The starting design is a 94-residue helical minibinder that rests its first and third helices against the target, a bacterial thioredoxin-dependent peroxiredoxin. Every structure here is a prediction, and every binding outcome is inferred from those structures rather than measured.

Target sequence: MKEGTSVRLPRVQTAEGTWLDLEALAREGWLVLFFYPKSGSPGCTLQARRYAALAEEFRKLGAHVLGVSAEPQHIQCAFSERVRVRTVPDPAGHLASIFGVGRFLGHLRRDTVVVNHHLVVEKIWRGTNPLRDADRVLAYLKATSHGPEVTRAD

Starting binder sequence: NFKKVQSLMEDAQDNILIIMDNPDLDPEKQKKFIKRQIKAKKELYKLAKKRYKEVKEQLEENPDDEALQYQERYYKDALKVLKYMIKDLKEKLQ

The predicted pose of the binder on its target:
């Protein structure tokens, strides 16, 4: 999977059970998918908490942020509520496969993907630093959002 | 015990987020707080490293123990995250 590639995205169910049309979310501005290995680990908790702390900034840019792990829904639900970030179970690896997100010992790699409103893969970061991932994504979107194609929902 | 390390890691996360989110903090107070955070995280790193070694030894004796398997992965990730935090805090002192 390369940046600049057009993608088709499935409908998914969040850990809380809400159905999302990922293509519709991307069309509102940006779709940010941060893939993480394990709910409740220190790195995943810090990463998710940082995305939550920046949620208003992402919202102002029309960016929808979702965490993705291979874990089943019930494992993610408690985590999602505690860290206040929506998460999507990907136990069959369908989302991970679309973006070439690898596995190690049954856990997804820590990769982050941004899809733009044209359903094009805007950016991919592999092996992200959980402390800095959210800030780097936000900085990238701010720098890119000065363009005419970005629609804000604030 | 494991719950103690988890609680200390949550405190470490809360405090790093405070530093990242508070651009209006008095520079002198911020330096003092950052120095305190580096010291605390280095002490937590020592504790987590000791506990990681103990869990690995226990896992050798009971390799199928799911709680030990979870703790081993937790400690391994905690050590990595603490290194990132300490590095970032040291860079902010400059």

Helix 1 of the binder lies along the target helix bearing T45, L46, R49 and R50, with binder D14 and D21 forming salt bridges to the arginines. Helix 3 runs past target K38 and P42 toward N129, P130, L131 and R132. Each variant is made from, and compared with, the best design so far, called the incumbent.

## Variant 1: Y84D

Binder Y84, in helix 3, packs against target loop residues N129 and P130. For the Y84D variant, the predicted affinity declines sharply, and no reliable bound arrangement emerges. A short, charged aspartate is probably a poor substitute for a broad ring lying against proline.

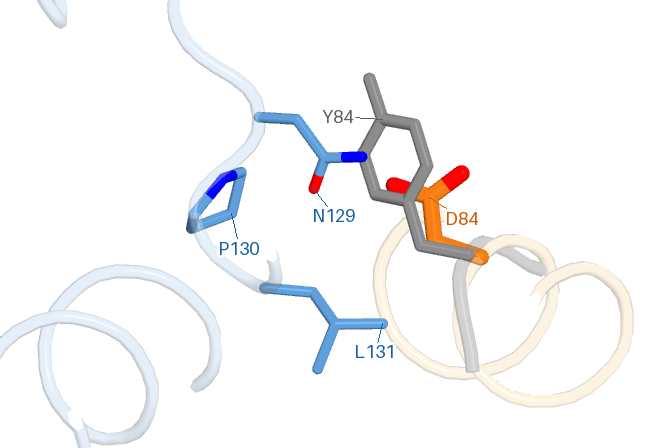
Y84D laid onto the earlier pose near target N129, P130 and L131, with the old side chain gray, the new one orange and target residues blue. In every panel, a dashed line is a polar contact in that particular model; a bond that most other predictions lack is treated as absent in the text.

## Variant 2: Y74M

Binder Y74, also in helix 3, rests on target P42. The sequence containing Y74M is predicted to bind more loosely. The methionine contacts target K38 and S41 instead, and other contacts shift: binder F2 reaches P42, but binder Q13 loses its hydrogen bond to that residue's backbone. A flexible chain may seat the proline less well than a flat ring does.

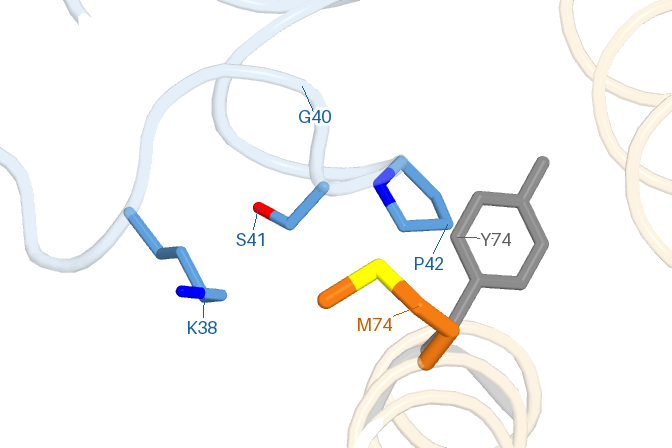
Y74M beside target K38, G40, S41 and P42.

## Variant 3: A78R

The small binder residue A78 also sits against target P42. When A78R is modeled, the complex is greatly destabilized and has no well-defined pose. There is probably too little room here for a long, charged side chain.

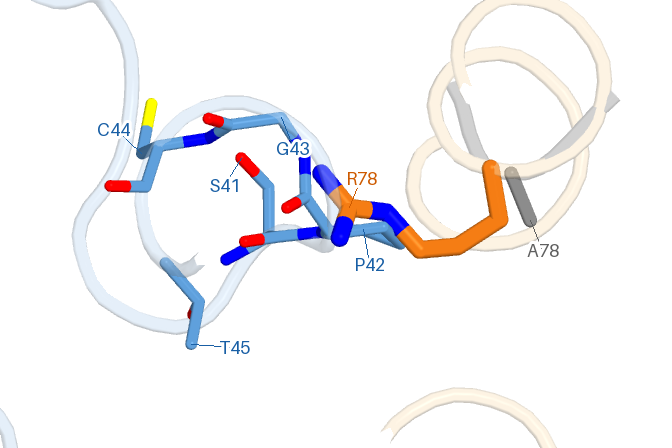
A78R laid onto the earlier pose near target S41, P42, G43 and T45.

## Variant 4: D21Y

Binder D21, in helix 1, forms a salt bridge with target R50. According to the structural model, D21Y decreases binding. The tyrosine packs against target R50 and D135, and hydrogen bonds to D135 and the L131 backbone. However, the salt bridge is gone, and binder L17 and M20 both lose R50. The new contacts apparently fail to repay these losses.

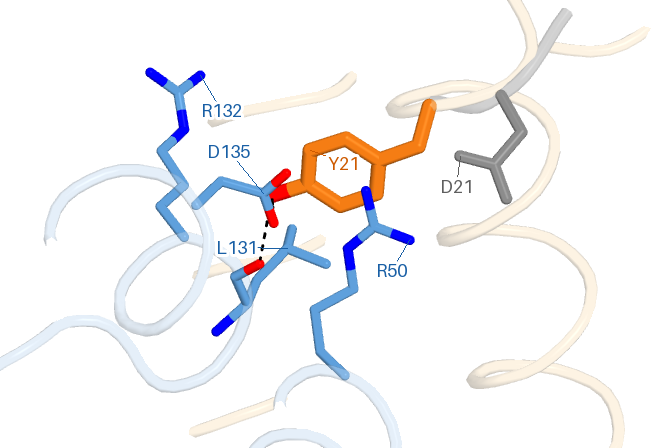
D21Y near target R50, L131, R132 and D135, with the old binder laid onto the new pose.

## Variant 5: Y84A

This mutation shortens binder Y84, which lies on target N129 and P130, to a methyl group. For the Y84A variant, the computed affinity falls steeply, and the binder cannot be placed reliably. Because alanine adds no charge, losing the tyrosine side chain likely accounts for much of the aspartate result too.

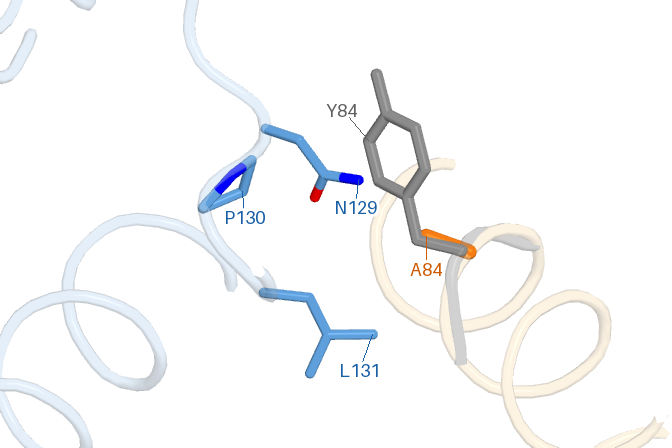
Y84A laid onto the earlier pose near target N129, P130 and L131.

## Variant 6: L17R

Binder L17, in helix 1, nestles among target L46, R49 and R50. The sequence containing L17R is expected to bind far more loosely, with no dependable pose. Leucine can pack against the hydrocarbon stems of arginines, whereas another arginine would crowd like charges together.

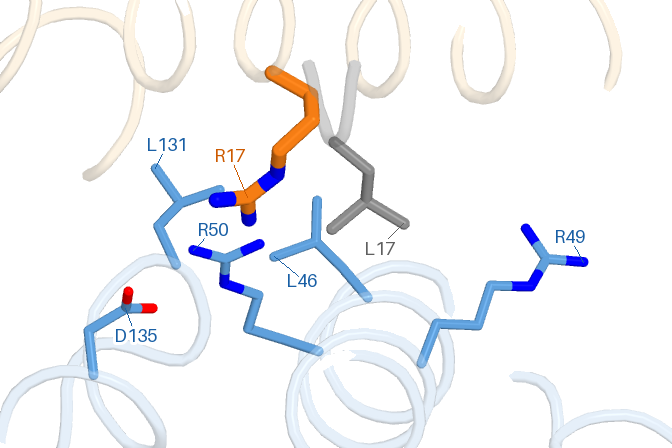
L17R beside target L46, R49, R50 and L131.

## Variant 7: L17F+Y74H+E91R

In the incumbent, L17 contacts target L46, R49 and R50, Y74 contacts target P42, and E91 only grazes target R132. When L17F+Y74H+E91R is modeled, the complex is strongly destabilized and its geometry is uncertain. Crowding by phenylalanine, poorer packing by histidine and repulsion between arginines are all plausible, but cannot be separated.

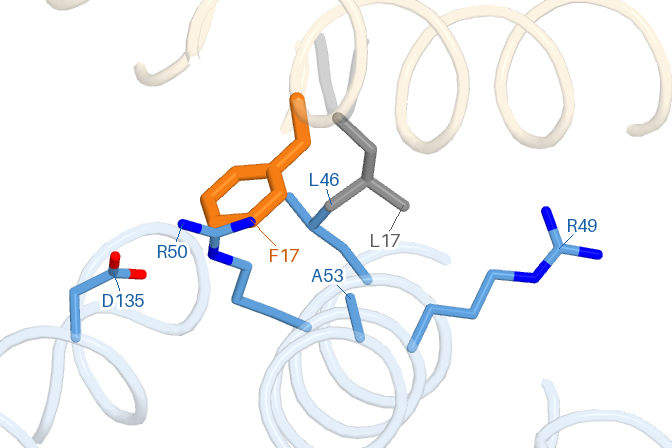
L17F laid onto the earlier pose near target L46, R49, R50 and A53.

## Variant 8: I16Y+Y70E+V81F

Binder I16, Y70 and V81 touch target L131, K38 and P42, respectively. According to the model, I16Y+Y70E+V81F greatly decreases binding, leaving no convincing pose. Aromatic rings may overfill the spaces that isoleucine and valine occupy, though no individual mutation can be blamed.

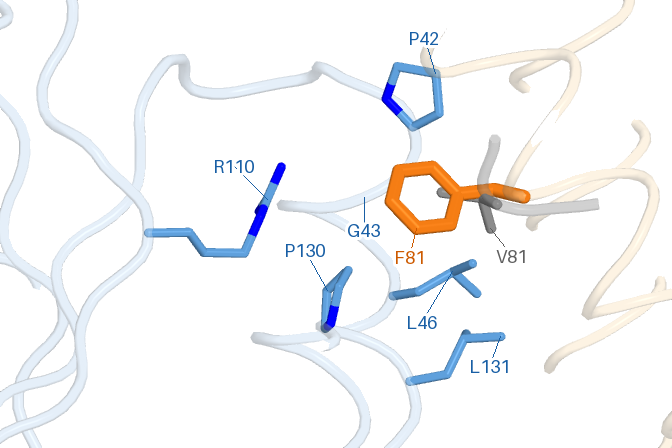
V81F beside target P42, G43, L46, P130 and L131.

## Variant 9: D88Y

Binder D88, in helix 3, contacts target L131 and forms a salt bridge with target R132. For the D88Y variant, the predicted affinity improves greatly, making it the new incumbent. The tyrosine packs against both residues. An aromatic ring probably covers the leucine better than a carboxylate does while still lying along the arginine, so a salt bridge can be worth trading when a nonpolar surface adjoins it.

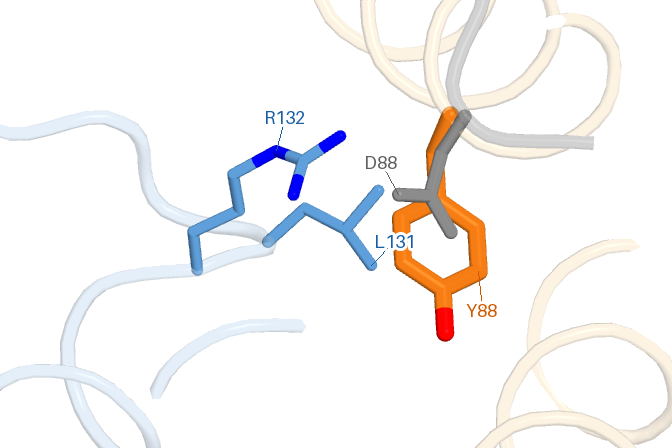
D88Y beside target L131 and R132.

## Variant 10: Q13Y+Y74F+D77S

In the new incumbent, Q13 touches target L46 and hydrogen bonds to the target P42 backbone. Binder Y74 and D77 rest on P42, and D77 hydrogen bonds to target S41 and the G43 backbone. The sequence containing Q13Y+Y74F+D77S is predicted to bind more loosely. Y13 spreads across P42, T45, L46 and R49, while F74 and S77 retain P42 and S77 keeps the G43 bond. The hydrogen bonds to P42 and S41 disappear, as does binder L17's contact with L46. These losses may contribute, but the responsible mutation is unresolved.

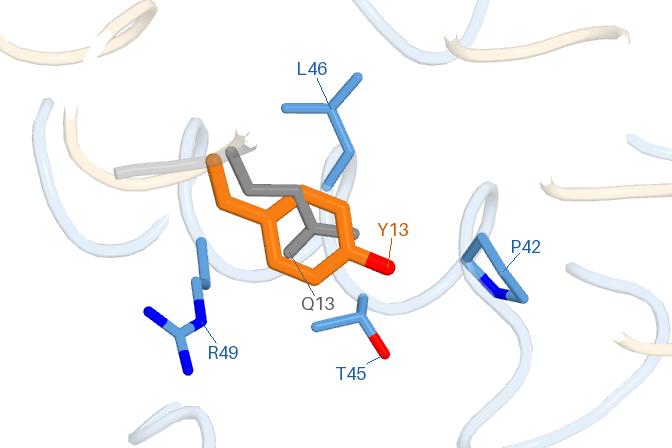
Q13Y beside target P42, T45, L46 and R49.

## Variant 11: K31R+A48V+R73S

Binder K31 and A48, in helix 2, have no persistent contact with the target. Binder R73, in helix 3, hydrogen bonds to target H107 but sits near the positive charge of target K38. When K31R+A48V+R73S is modeled, the complex is stabilized, and all three mutations are carried forward. R31 and V48 still make no lasting contact, and S73 only brushes K38. Relief of charge repulsion is a reasonable explanation, although an effect of the helix 2 mutations cannot be excluded.

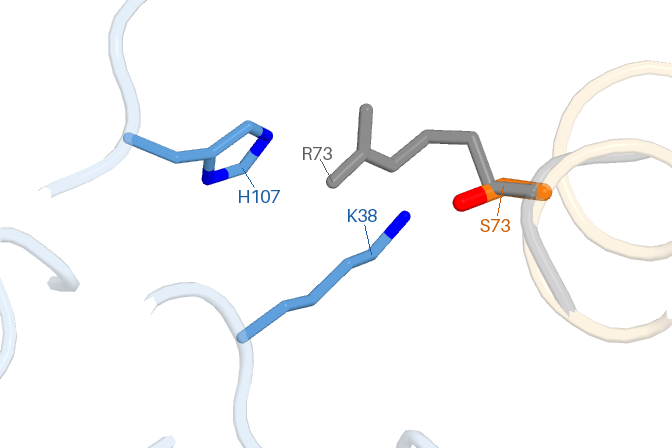
R73S beside target K38 and H107.

## Variant 12: Q13L

Binder Q13 now packs against target L46 and hydrogen bonds to target R49 and the P42 backbone. According to the model, Q13L leaves binding essentially unaffected, so the incumbent stays. The leucine contacts target T45 and L46, while binder A78 loses touch with P42. Nonpolar packing seems roughly to offset the lost hydrogen bonds.

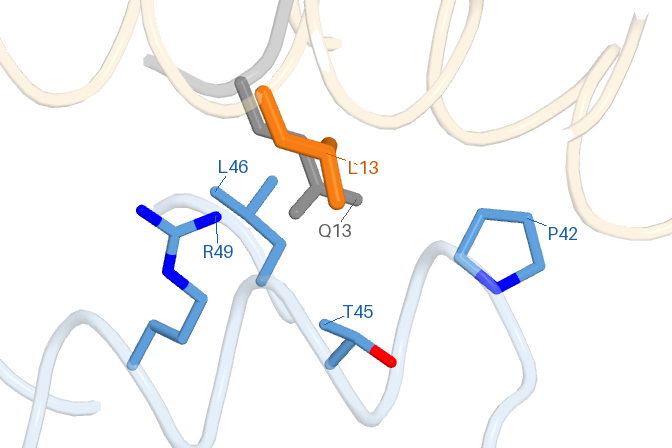
Q13L beside target P42, T45, L46 and R49.

## Variant 13: D77L

Binder D77 lies against target P42 and hydrogen bonds to the target G43 backbone. For the D77L variant, the expected affinity declines. Leucine keeps the proline contact but its side chain cannot hydrogen bond. Binder Q13 switches from the P42 backbone to that of G43, and binder Y88 loses target R132. The position appears to need a polar group to meet the target's backbone.

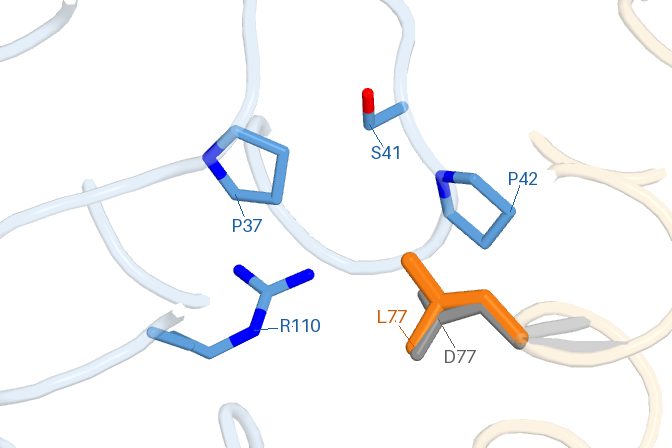
D77L near target P37, S41, P42 and R110, with the old binder laid onto the new pose.

## Variant 14: Q13I

Here isoleucine replaces binder Q13, which touches target L46 and hydrogen bonds to target P42 and R49. The sequence containing Q13I is predicted to bind more tightly and becomes the incumbent. Isoleucine packs against P42, T45, L46 and R49, a broader patch than leucine reaches. Both are nonpolar and the same size, so the advantage probably lies in shape, with isoleucine branching closer to the backbone.

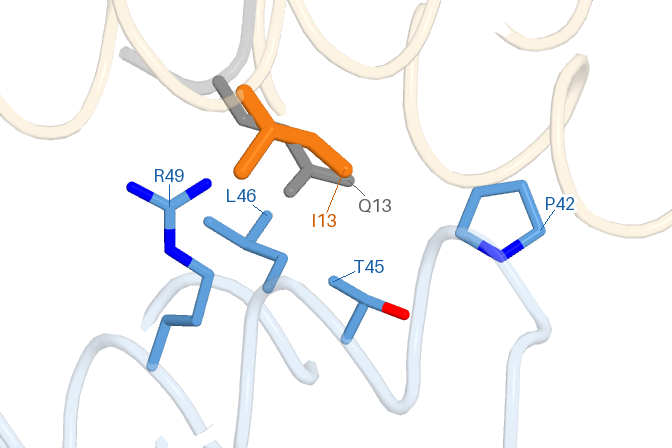
Q13I beside target P42, T45, L46 and R49.

## Variant 15: D77F+A78L+Y84H

In the incumbent, D77 contacts target P42, hydrogen bonds to the G43 backbone and forms a salt bridge with target R110. Binder A78 skims P42, and Y84 covers target N129, P130 and L131. When D77F+A78L+Y84H is modeled, the complex is severely destabilized, with no trustworthy pose. Single mutations at each of these positions have already lowered predicted binding, so lost polar contacts, crowding and a smaller ring may all contribute.

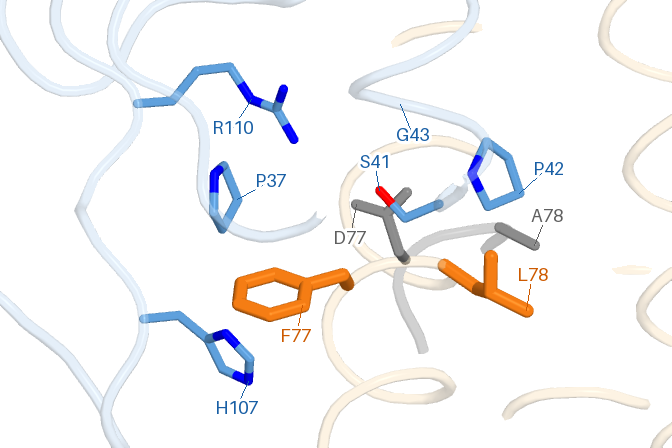
D77F and A78L near target S41, P42, G43, H107 and R110.

## Variant 16: L17H

Histidine takes the place of binder L17 among target L46, R49 and R50. According to the model, L17H greatly decreases binding. The histidine touches the same residues, while binder I13 loses R49 and binder M85 gains L46. These contacts alone do not explain so large a drop, though a rigid, polar ring may suit the site poorly.

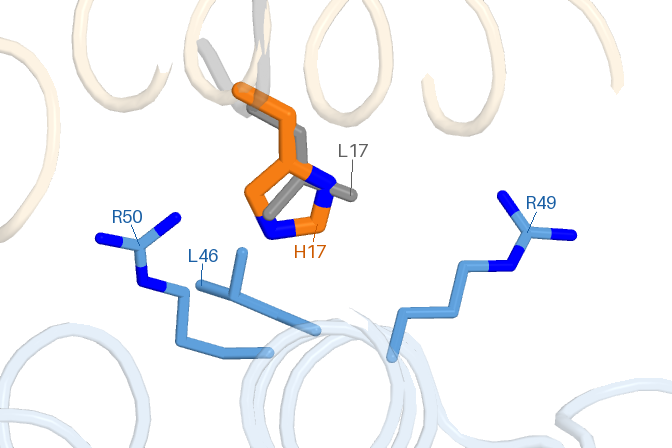
L17H beside target L46, R49 and R50.

## Variant 17: D14E

Binder D14, in helix 1, forms a salt bridge with target R49. For the D14E variant, the predicted affinity holds about steady, and the incumbent is kept. The longer glutamate makes only marginal contact with R49. This suggests that the exact salt bridge matters little, at least while the negative charge remains.

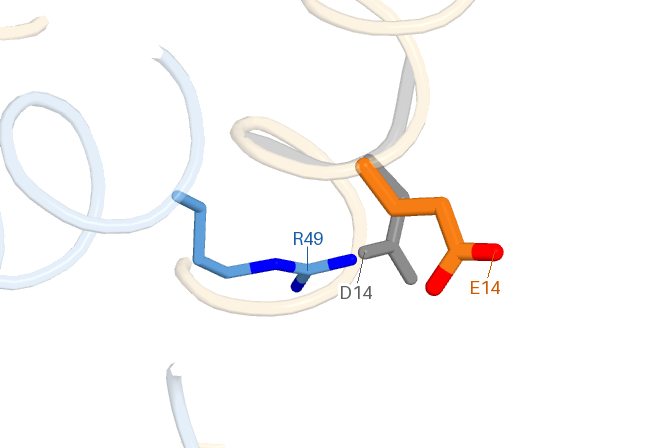
D14E beside target R49.

## Variant 18: L17Q

This mutation puts a neutral amide where binder L17 packs against target L46, R49 and R50. The sequence containing L17Q is predicted to bind more loosely. Glutamine hydrogen bonds to the R49 backbone but gives up the packing, and binder I13 also loses R49. Together with the arginine and histidine results, this suggests a site suited to an aliphatic side chain.

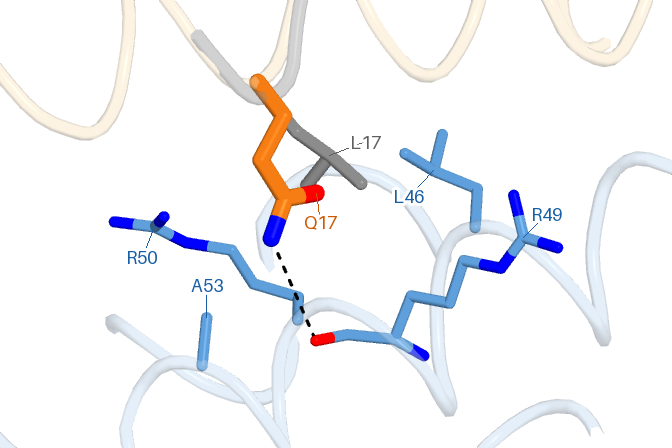
L17Q beside target L46, R49, R50 and A53.

## What the target favors

The best design is variant 14, which carries Q13I+K31R+A48V+R73S+D88Y. It is predicted to bind far better than the starting design, and its interface is modeled with confidence.

Final binder sequence: NFKKVQSLMEDAIDNILIIMDNPDLDPEKQRKFIKRQIKAKKELYKLVKKRYKEVKEQLEENPDDEALQYQESYYKDALKVLKYMIKYLKEKLQ

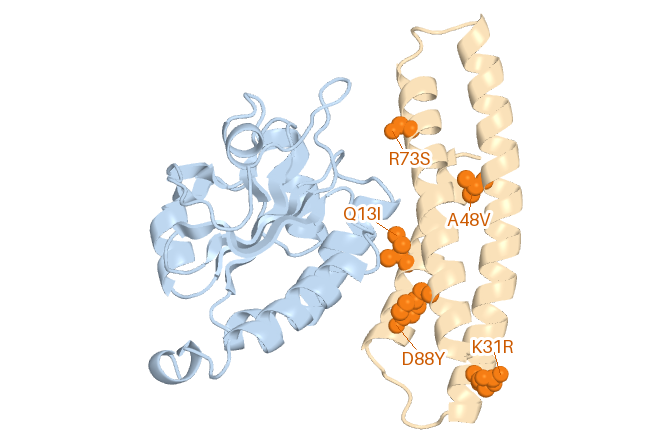
The final complex, with the target pale blue, the binder pale orange and side chains that differ from the start as orange spheres.

The predictions favor closely fitted nonpolar packing on two parts of the target. Along the stretch from P42 to R50, they favor isoleucine at binder position 13 and leucine at 17, with tyrosine at 74 and a small residue at 78 beside the proline. Over target N129 to R132, they favor tyrosines at binder positions 84 and 88. Binder M9, I16, M20, Y70 and V81 complete the packing, though none is tested alone.

Among the polar contacts, the predictions favor keeping binder D21 opposite target R50, and binder D77 by the target G43 backbone and R110. Either acidic residue serves at binder position 14. Binder E91 pairs with target R132 in the final model, but its contribution is not isolated.

The changes to avoid are polar or charged residues at binder position 17, loss of the ring at 74 or 84, a long charged side chain at 78, and a nonpolar one at 77. More tentatively, the predictions also favor keeping positive charge at binder position 73 away from target K38.